Tuning an antibody against a RidA family protein

A glutamate sits between a proline and an aspartate on a loop of our target, a RidA family protein. The starting antibody Fv meets it with both chains, VH and VL, and also reaches across the neighboring helices.

The target sequence: MYTNRSSAEEIWGQQARQALRNVQTAIEAAGGTLADIVALRIYMVNYKPEQADAVVSALREFFPEDGRPASTWIGVSTLAVSNFLIEIEATAVLE

The starting antibody: VH: QVQLKQSDAELVKPGASVKISCKASGYTFRKYPIHWVKQKPEQGLDWIGYIFPVKGAIKYNEKFKDKVTLTADKSSSTASMHLNSLTSEDSAVYFCKRWSVGIEYWGQGTTLTVSS VL: DILMTQSHKFMSTSVGDRVSITCKASQDILGLVAWYQQKPGRSPKVLIYSASRRATGVPDRFTGSGSGTDFTLTISNVQSEDLTDYFCQQFFESPYTFGVGTKLELK

Predicted starting complex, target first:
Amino acid sequence: MYTNRSSAEEIWGQQARQALRNVQTAIEAAGGTLADIVALRIYMVNYKPEQADAVVSALREFFPEDGRPASTWIGVSTLAVSNFLIEIEATAVLE
Amino acid sequence: QVQLKQSDAELVKPGASVKISCKASGYTFRKYPIHWVKQKPEQGLDWIGYIFPVKGAIKYNEKFKDKVTLTADKSSSTASMHLNSLTSEDSAVYFCKRWSVGIEYWGQGTTLTVSS
Amino acid sequence: DILMTQSHKFMSTSVGDRVSITCKASQDILGLVAWYQQKPGRSPKVLIYSASRRATGVPDRFTGSGSGTDFTLTISNVQSEDLTDYFCQQFFESPYTFGVGTKLELK
Repeated sequence: MYTNRSSAEEIWGQQARQALRNVQTAIEAAGGTLADIVALRIYMVNYKPEQADAVVSALREFFPEDGRPASTWIGVSTLAVSNFLIEIEATAVLE
Repeated sequence: QVQLKQSDAELVKPGASVKISCKASGYTFRKYPIHWVKQKPEQGLDWIGYIFPVKGAIKYNEKFKDKVTLTADKSSSTASMHLNSLTSEDSAVYFCKRWSVGIEYWGQGTTLTVSS
Repeated sequence: DILMTQSHKFMSTSVGDRVSITCKASQDILGLVAWYQQKPGRSPKVLIYSASRRATGVPDRFTGSGSGTDFTLTISNVQSEDLTDYFCQQFFESPYTFGVGTKLELK
């Protein structure tokens, strides 16, 4: 059997990047950029430490080393849409 | 359209200092980092560092920390790289680039020749 | 510092062929690698970011793959304009180091 761990990591990575892309779209529609984000709240369904790499990779992909927002990672039992594994809430300061 | 225009090629003597500029247009300059890259013939590419004006952040590759000073002038939308105490090892093409996820805009490069 | 190793400085191919250029990181970089194309006298151009994501405007014949420490840029149906230099760069942590490059040339 091909490992379910590989498939799960791809899904976690895909959802993390999509959540950040959705945040980016929202902030750009408000006239800002990702640089205006000061805090992230990251909700993860049934969080386990081995899933952290997918989120770390996504954060490093979207934010430069000195520009990463403060983040709080919160484990939850489920999200409103049953196939969602991750949701990301952002706080921005716009000029 | 985003554009990075670098200063002209420089021919300088050993021991001198030089400033290479990178003038940005077509975007909000302070909200994106500018990276600098060195390219010597036959040696490939070296990452020098970046400057991120809105965050007040500058990061150097340790290899270049005593050679290079990065600055940014928000009013002119210009990032600059200052190289001191030039030697023949500093002869290279230097690039600036604006980084963002999945999208990079590069300057045309500035050739620096250090010759006695 | 993270060492990025491209084991072949030169590779020979023919127009229409499929070629794979490899890059190995000295540690796990969580897929945070980009691939660049550079033509003589020009600035580098990003082809692939985050190991497998194609940059805007890059033809479908360029694909990236790999994870952990081992990464590959594959060019299917090689065109004459593809016979140039290719570099990998890691974005996991500074200094953001490059591979030494692979020159793709006509067989």

Every structure and outcome here is computed from a model of the interface, not measured. Each step makes one change to the reference, meaning the best design so far. Antibody residues are marked VH or VL, and unmarked residues are the target's. Numbering runs sequentially along each chain instead of following an antibody scheme.

1. VH Val54, in CDR-H2, only grazes Ala35. Is V54G likely to harm binding? Yes, the predicted harm is large. Glycine makes no lasting contact, and although VL Arg53 now meets Arg17, VH Lys31 loses its salt bridge to Asp36, VH Pro33 leaves Pro64 and VH Lys55 leaves Gly67. Glycine's flexibility may loosen a loop that valine helps to shape.

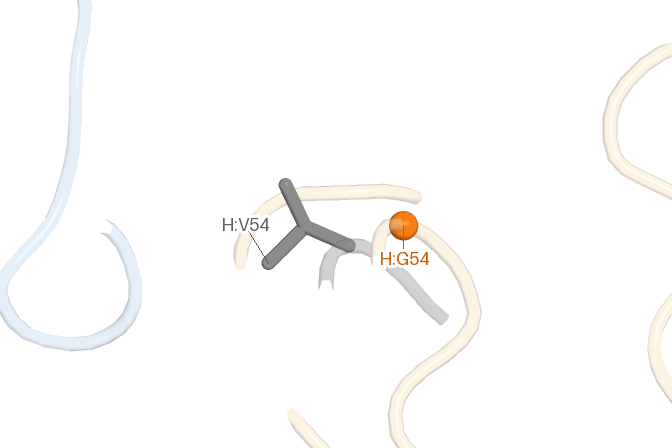
VH V54G, with the old binder laid onto the new pose, the old side chain gray and the new residue orange; target residues, blue in other close-ups, are too distant to draw. Only one of the repeated predictions is pictured each time, with dashes for its possible hydrogen bonds; a bond that most other predictions lack is treated as absent in the text.

2. VL Leu30 rests against Asp53 and Val56, and its backbone hydrogen-bonds to Ser57. Is binding gained or reduced with L30V? Sharply reduced, the model predicts. The backbone bond survives, but the packing goes, as does that of VH Lys59 on Glu65. Valine is also hydrophobic, yet probably too short to reach this helix.

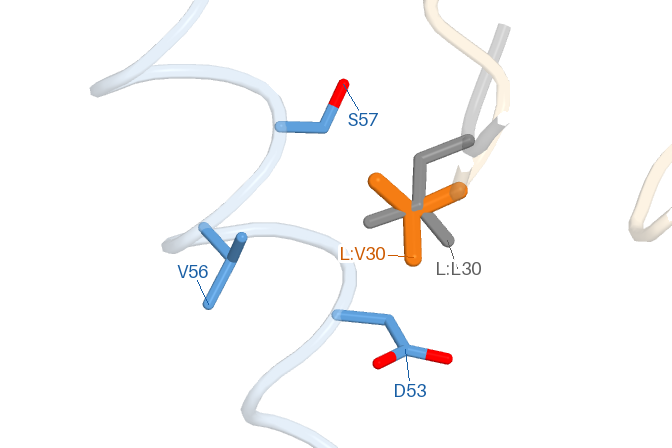
VL L30V beside target Asp53, Val56 and Ser57.

3. VH Tyr32 lies against Thr33. True or false: Y32L would cost the antibody some binding. True, predicted binding drops. Leucine finds no stable partner, and VH Trp99 slips off Pro64. A branched side chain seems unable to fill the space as the longer, flat ring does.

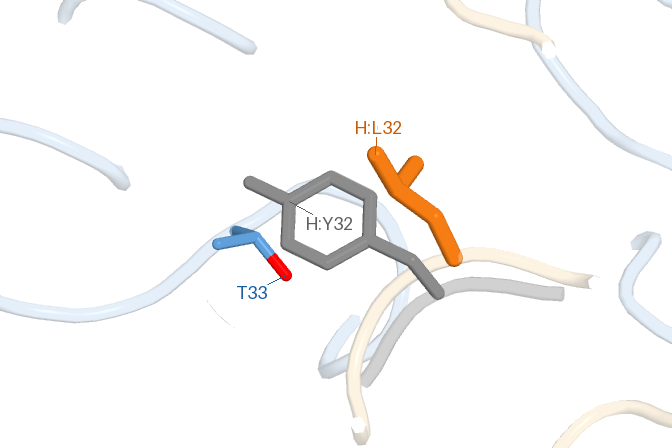
VH Y32L beside target Thr33.

4. VL Phe92 presses against Arg60 and hydrogen-bonds to it through its own backbone. Does the F92D variant bind more tightly than the reference? No, it is predicted to bind less tightly. Aspartate forms a salt bridge with Arg60, but the packing and backbone bond disappear, and VH Lys59 stops leaning on Glu65. Charged groups pay to shed water, so the new pair may not repay what is lost.

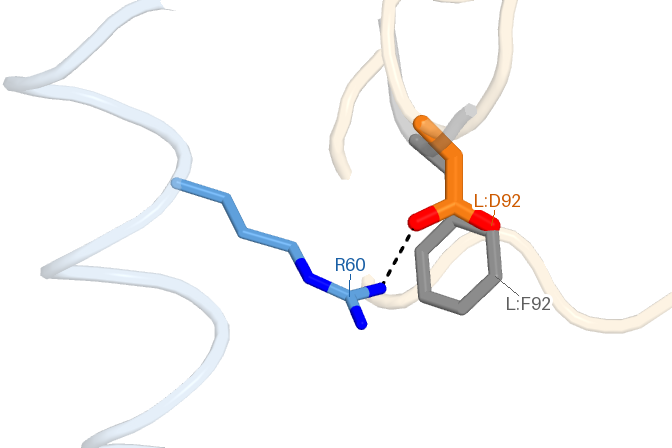
VL F92D beside target Arg60.

5. VH Trp99, in CDR-H3, sits against Phe63 and Pro64. How does W99K change affinity? It raises the predicted affinity, and this variant becomes the reference. Lysine holds no steady contact itself, but VL Leu32 now touches Ser57 and VL Arg53 touches Arg17. Removing the bulky ring may let VL settle closer to the helices.

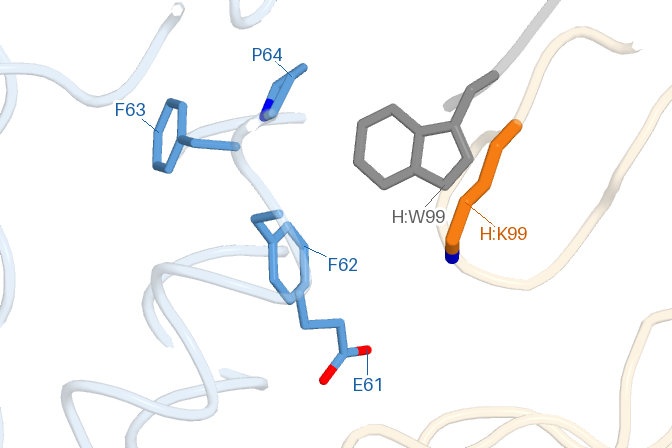
VH W99K with target Glu61, Phe62, Phe63 and Pro64.

6. VL Ser94 hydrogen-bonds to Glu65 through both backbone and side chain. Is S94T likely to hurt binding? Yes, a loss is predicted. Threonine keeps the side-chain bond but not the backbone one, and Glu65 also loses its bond to VL Tyr96 and its packing with VH Lys59. The added methyl group probably crowds a snug arrangement.

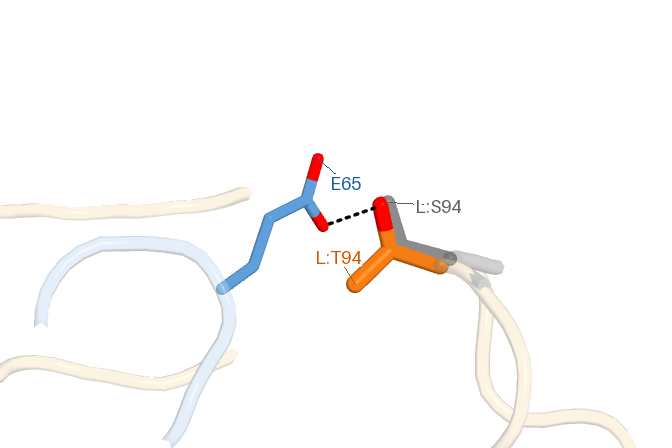
VL S94T beside target Glu65.

7. VH Tyr50 lies against Asp66 and hydrogen-bonds to that residue's side chain and backbone. Is binding gained or reduced with Y50R? Predicted binding is greatly reduced. A salt bridge to Asp66 replaces those contacts, while VH Pro33, VH Lys59 and VH Ala57 lose their packing along Pro64, Glu65 and Asp66. Matching the loop's charge apparently matters less than matching its shape.

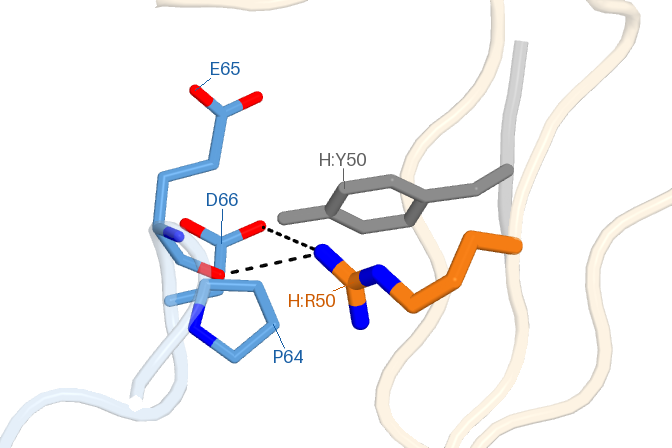
VH Y50R with target Pro64, Glu65 and Asp66.

8. VH Lys31 touches Thr33 and forms a salt bridge with Asp36. True or false: K31R would give up some binding. True, computed binding weakens. Arginine keeps both the packing and the salt bridge, so the contacts do not explain the loss.

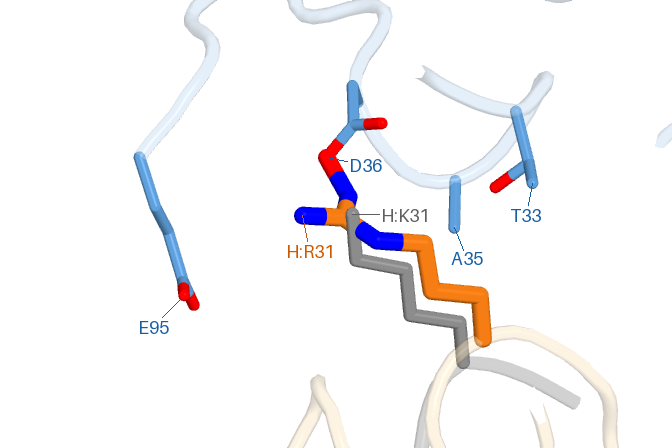
VH K31R with target Thr33, Ala35, Asp36 and Glu95.

9. VH Tyr50, with its packing and hydrogen bonds at Asp66, now becomes histidine. Does the Y50H variant bind more tightly than the reference? No, far less tightly in the model. Histidine bonds to the backbone of Glu65 instead, as does VL Tyr96. VH Arg30 takes over Asp36 from VH Lys31 and VH Phe52 reaches Gly67, while VH Tyr32 leaves Thr33 and VH Pro33 leaves Pro64. The shorter ring probably cannot reproduce tyrosine's hold on Asp66, letting the interface shift.

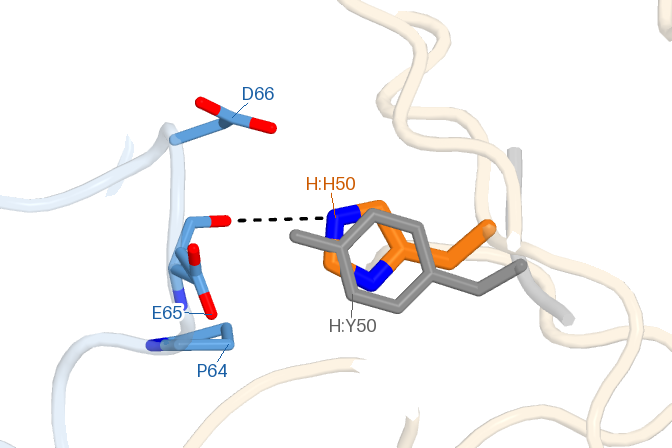
VH Y50H with target Pro64, Glu65 and Asp66.

10. VH Ile34, in CDR-H1, has no lasting contact with the target. How does I34M change affinity? It is predicted to raise it, so the change joins VH W99K in the reference. Methionine makes no lasting contact either, which leaves the gain unexplained. An effect on packing beneath the loop is possible, but that is a guess.

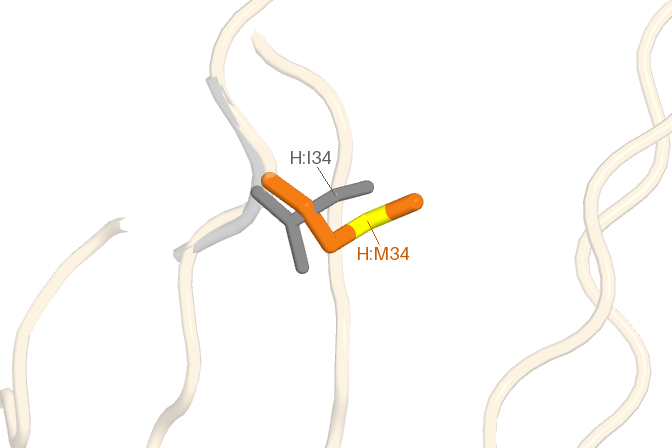
VH I34M, with no target residue close enough to draw.

11. VL Phe92 holds Arg60 by packing and a backbone hydrogen bond. Is F92Y likely to be harmful? No, it is predicted to be neutral, and the reference keeps phenylalanine. Tyrosine preserves the same contacts. Set beside the aspartate result, this suggests that the ring does the work and the hydroxyl adds little.

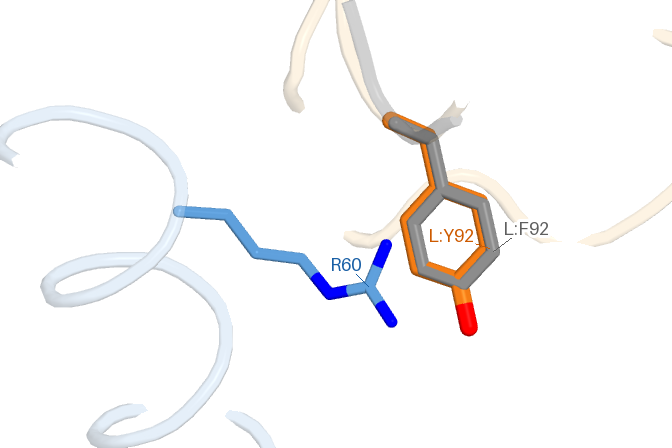
VL F92Y beside target Arg60.

12. VH Phe52 nestles among Ala35, Pro64 and Asp66. Is binding gained or reduced with F52I? Reduced, by a wide computed margin. Isoleucine retains only Pro64, and VH Ala57 comes away from Asp66, although VH Tyr50 adds packing on Pro64 and a bond to the Glu65 backbone. It likely takes a broad ring to span the helix and loop here.

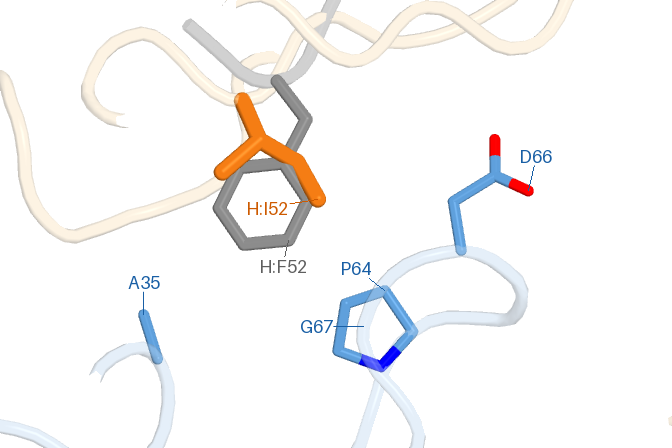
VH F52I with target Ala35, Pro64, Asp66 and Gly67.

13. VL Arg53 sits near Arg17 and Arg21, which share its positive charge. True or false: R53Q would cost some binding. False, predicted binding stays about level, and the change is not kept. Glutamine removes the like charge and just brushes Arg17. Perhaps water and ions already screen the repulsion, leaving little to relieve.

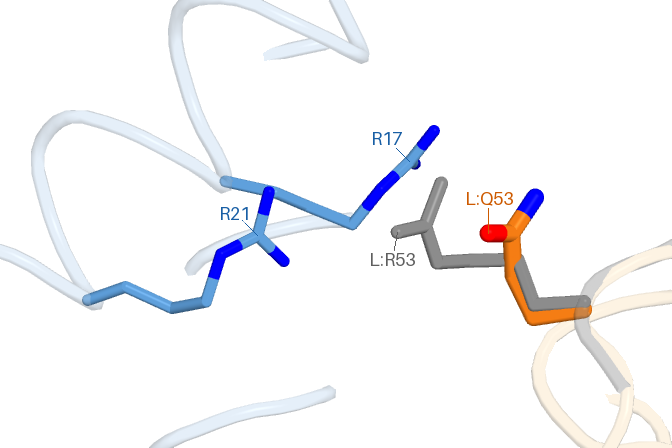
VL R53Q with target Arg17 and Arg21.

14. VH Tyr32, which rests on Thr33, now becomes lysine. Does the Y32K variant bind more tightly than the reference? No, its predicted binding is much weaker. Like leucine, lysine fails to hold any target residue. Both results point to the ring's fit against Thr33, and an unpaired charge may add a further cost.

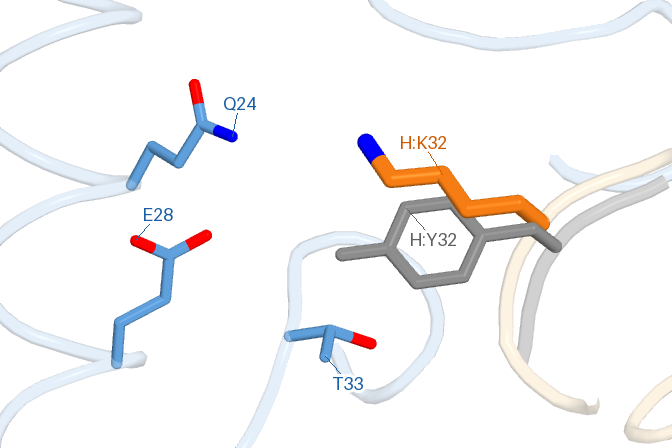
VH Y32K with target Gln24, Glu28 and Thr33.

15. VL Arg53 still faces Arg17 and Arg21. How does R53I change affinity? It leaves the predicted affinity about the same, and the reference stands. Isoleucine settles against Arg17, and VH Arg30 picks up a salt bridge to Glu95. With charged, polar and hydrophobic residues faring alike, this position probably contributes little.

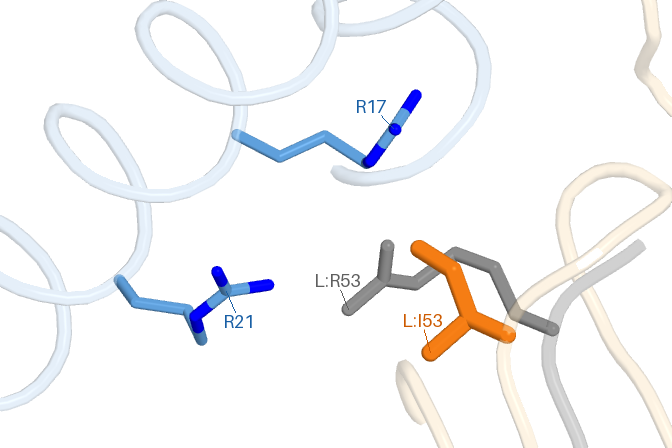
VL R53I with target Arg17 and Arg21.

16. VL Ser94 offers Glu65 both its hydroxyl and its backbone. Is S94Q likely to harm binding? Yes, the model expects weaker binding. Glutamine touches Glu65 and hydrogen-bonds to it, but the bonds from its own backbone and from VL Tyr96 are missing, and VH Lys59 shifts its packing to Asp66. As with threonine, extra bulk seems to displace the glutamate's other partners.

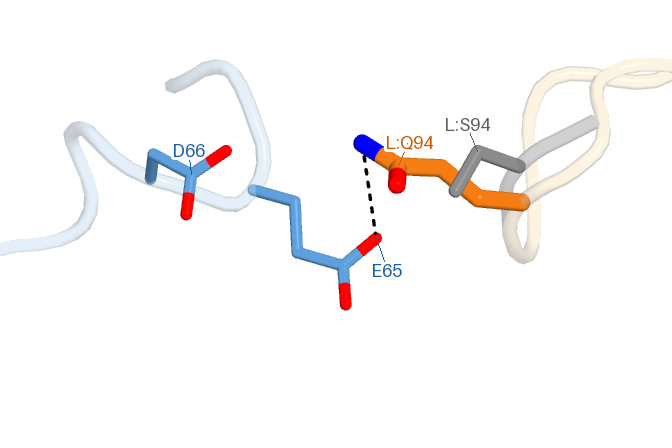
VL S94Q with target Glu65 and Asp66.

17. The same VL Ser94, hydrogen-bonded to Glu65, now becomes lysine. Is binding gained or reduced with S94K? Reduced, according to the prediction. Lysine lies along Glu65 and forms salt bridges with it and Asp66, while VH Lys55 reaches Gly67. Yet the backbone and VL Tyr96 bonds to Glu65 go again, VH Lys59 moves its packing to Asp66, and VH Phe52 loses Asp66. Even a complementary charge appears unable to make up for serine's compact fit.

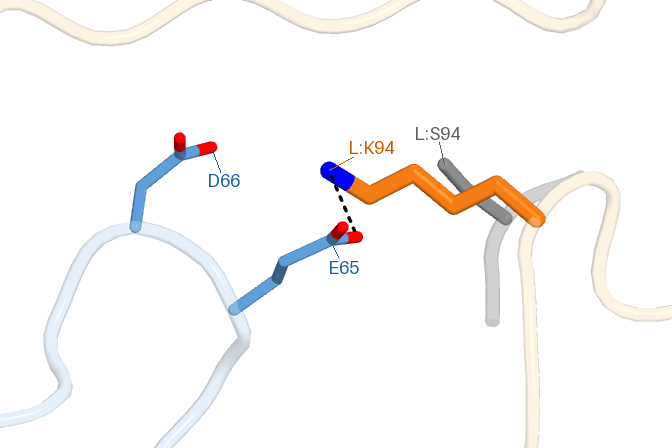
VL S94K with target Glu65 and Asp66.

The best design overall carries VH W99K and VH I34M, with VL unchanged. It is predicted to bind better than the starting antibody, and its interface is modelled with confidence.

The final antibody: VH: QVQLKQSDAELVKPGASVKISCKASGYTFRKYPMHWVKQKPEQGLDWIGYIFPVKGAIKYNEKFKDKVTLTADKSSSTASMHLNSLTSEDSAVYFCKRKSVGIEYWGQGTTLTVSS VL: DILMTQSHKFMSTSVGDRVSITCKASQDILGLVAWYQQKPGRSPKVLIYSASRRATGVPDRFTGSGSGTDFTLTISNVQSEDLTDYFCQQFFESPYTFGVGTKLELK

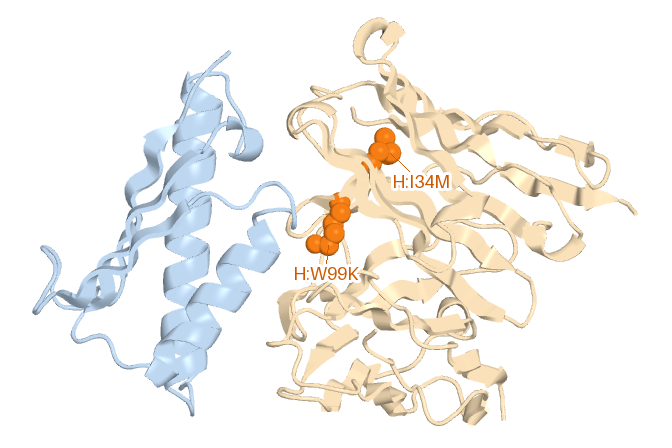
The whole final complex, with the target pale blue, the antibody pale orange, and VH Met34 and VH Lys99 as orange spheres.

So what does this target want? Along the acidic loop, the predictions favor close fit and well-placed hydrogen bonds: tyrosine at VH 50 for Asp66, phenylalanine at VH 52 across Ala35, Pro64 and Asp66, and a small serine at VL 94 sharing Glu65 with VL Tyr96. On the helix before that loop, they favor leucine's reach at VL 30 and an aromatic ring, phenylalanine or tyrosine, at VL 92 against Arg60. Around Thr33 and Asp36, they prefer tyrosine at VH 32 and lysine at VH 31.

Positions with little direct contact matter too. The predictions favor valine over glycine at VH 54, methionine over isoleucine at VH 34 and lysine over tryptophan at VH 99, whereas VL 53 tolerates each residue tried. They argue against shortening side chains that pack well, enlarging VL Ser94, and trading a fitted ring or a backbone hydrogen bond for a salt bridge.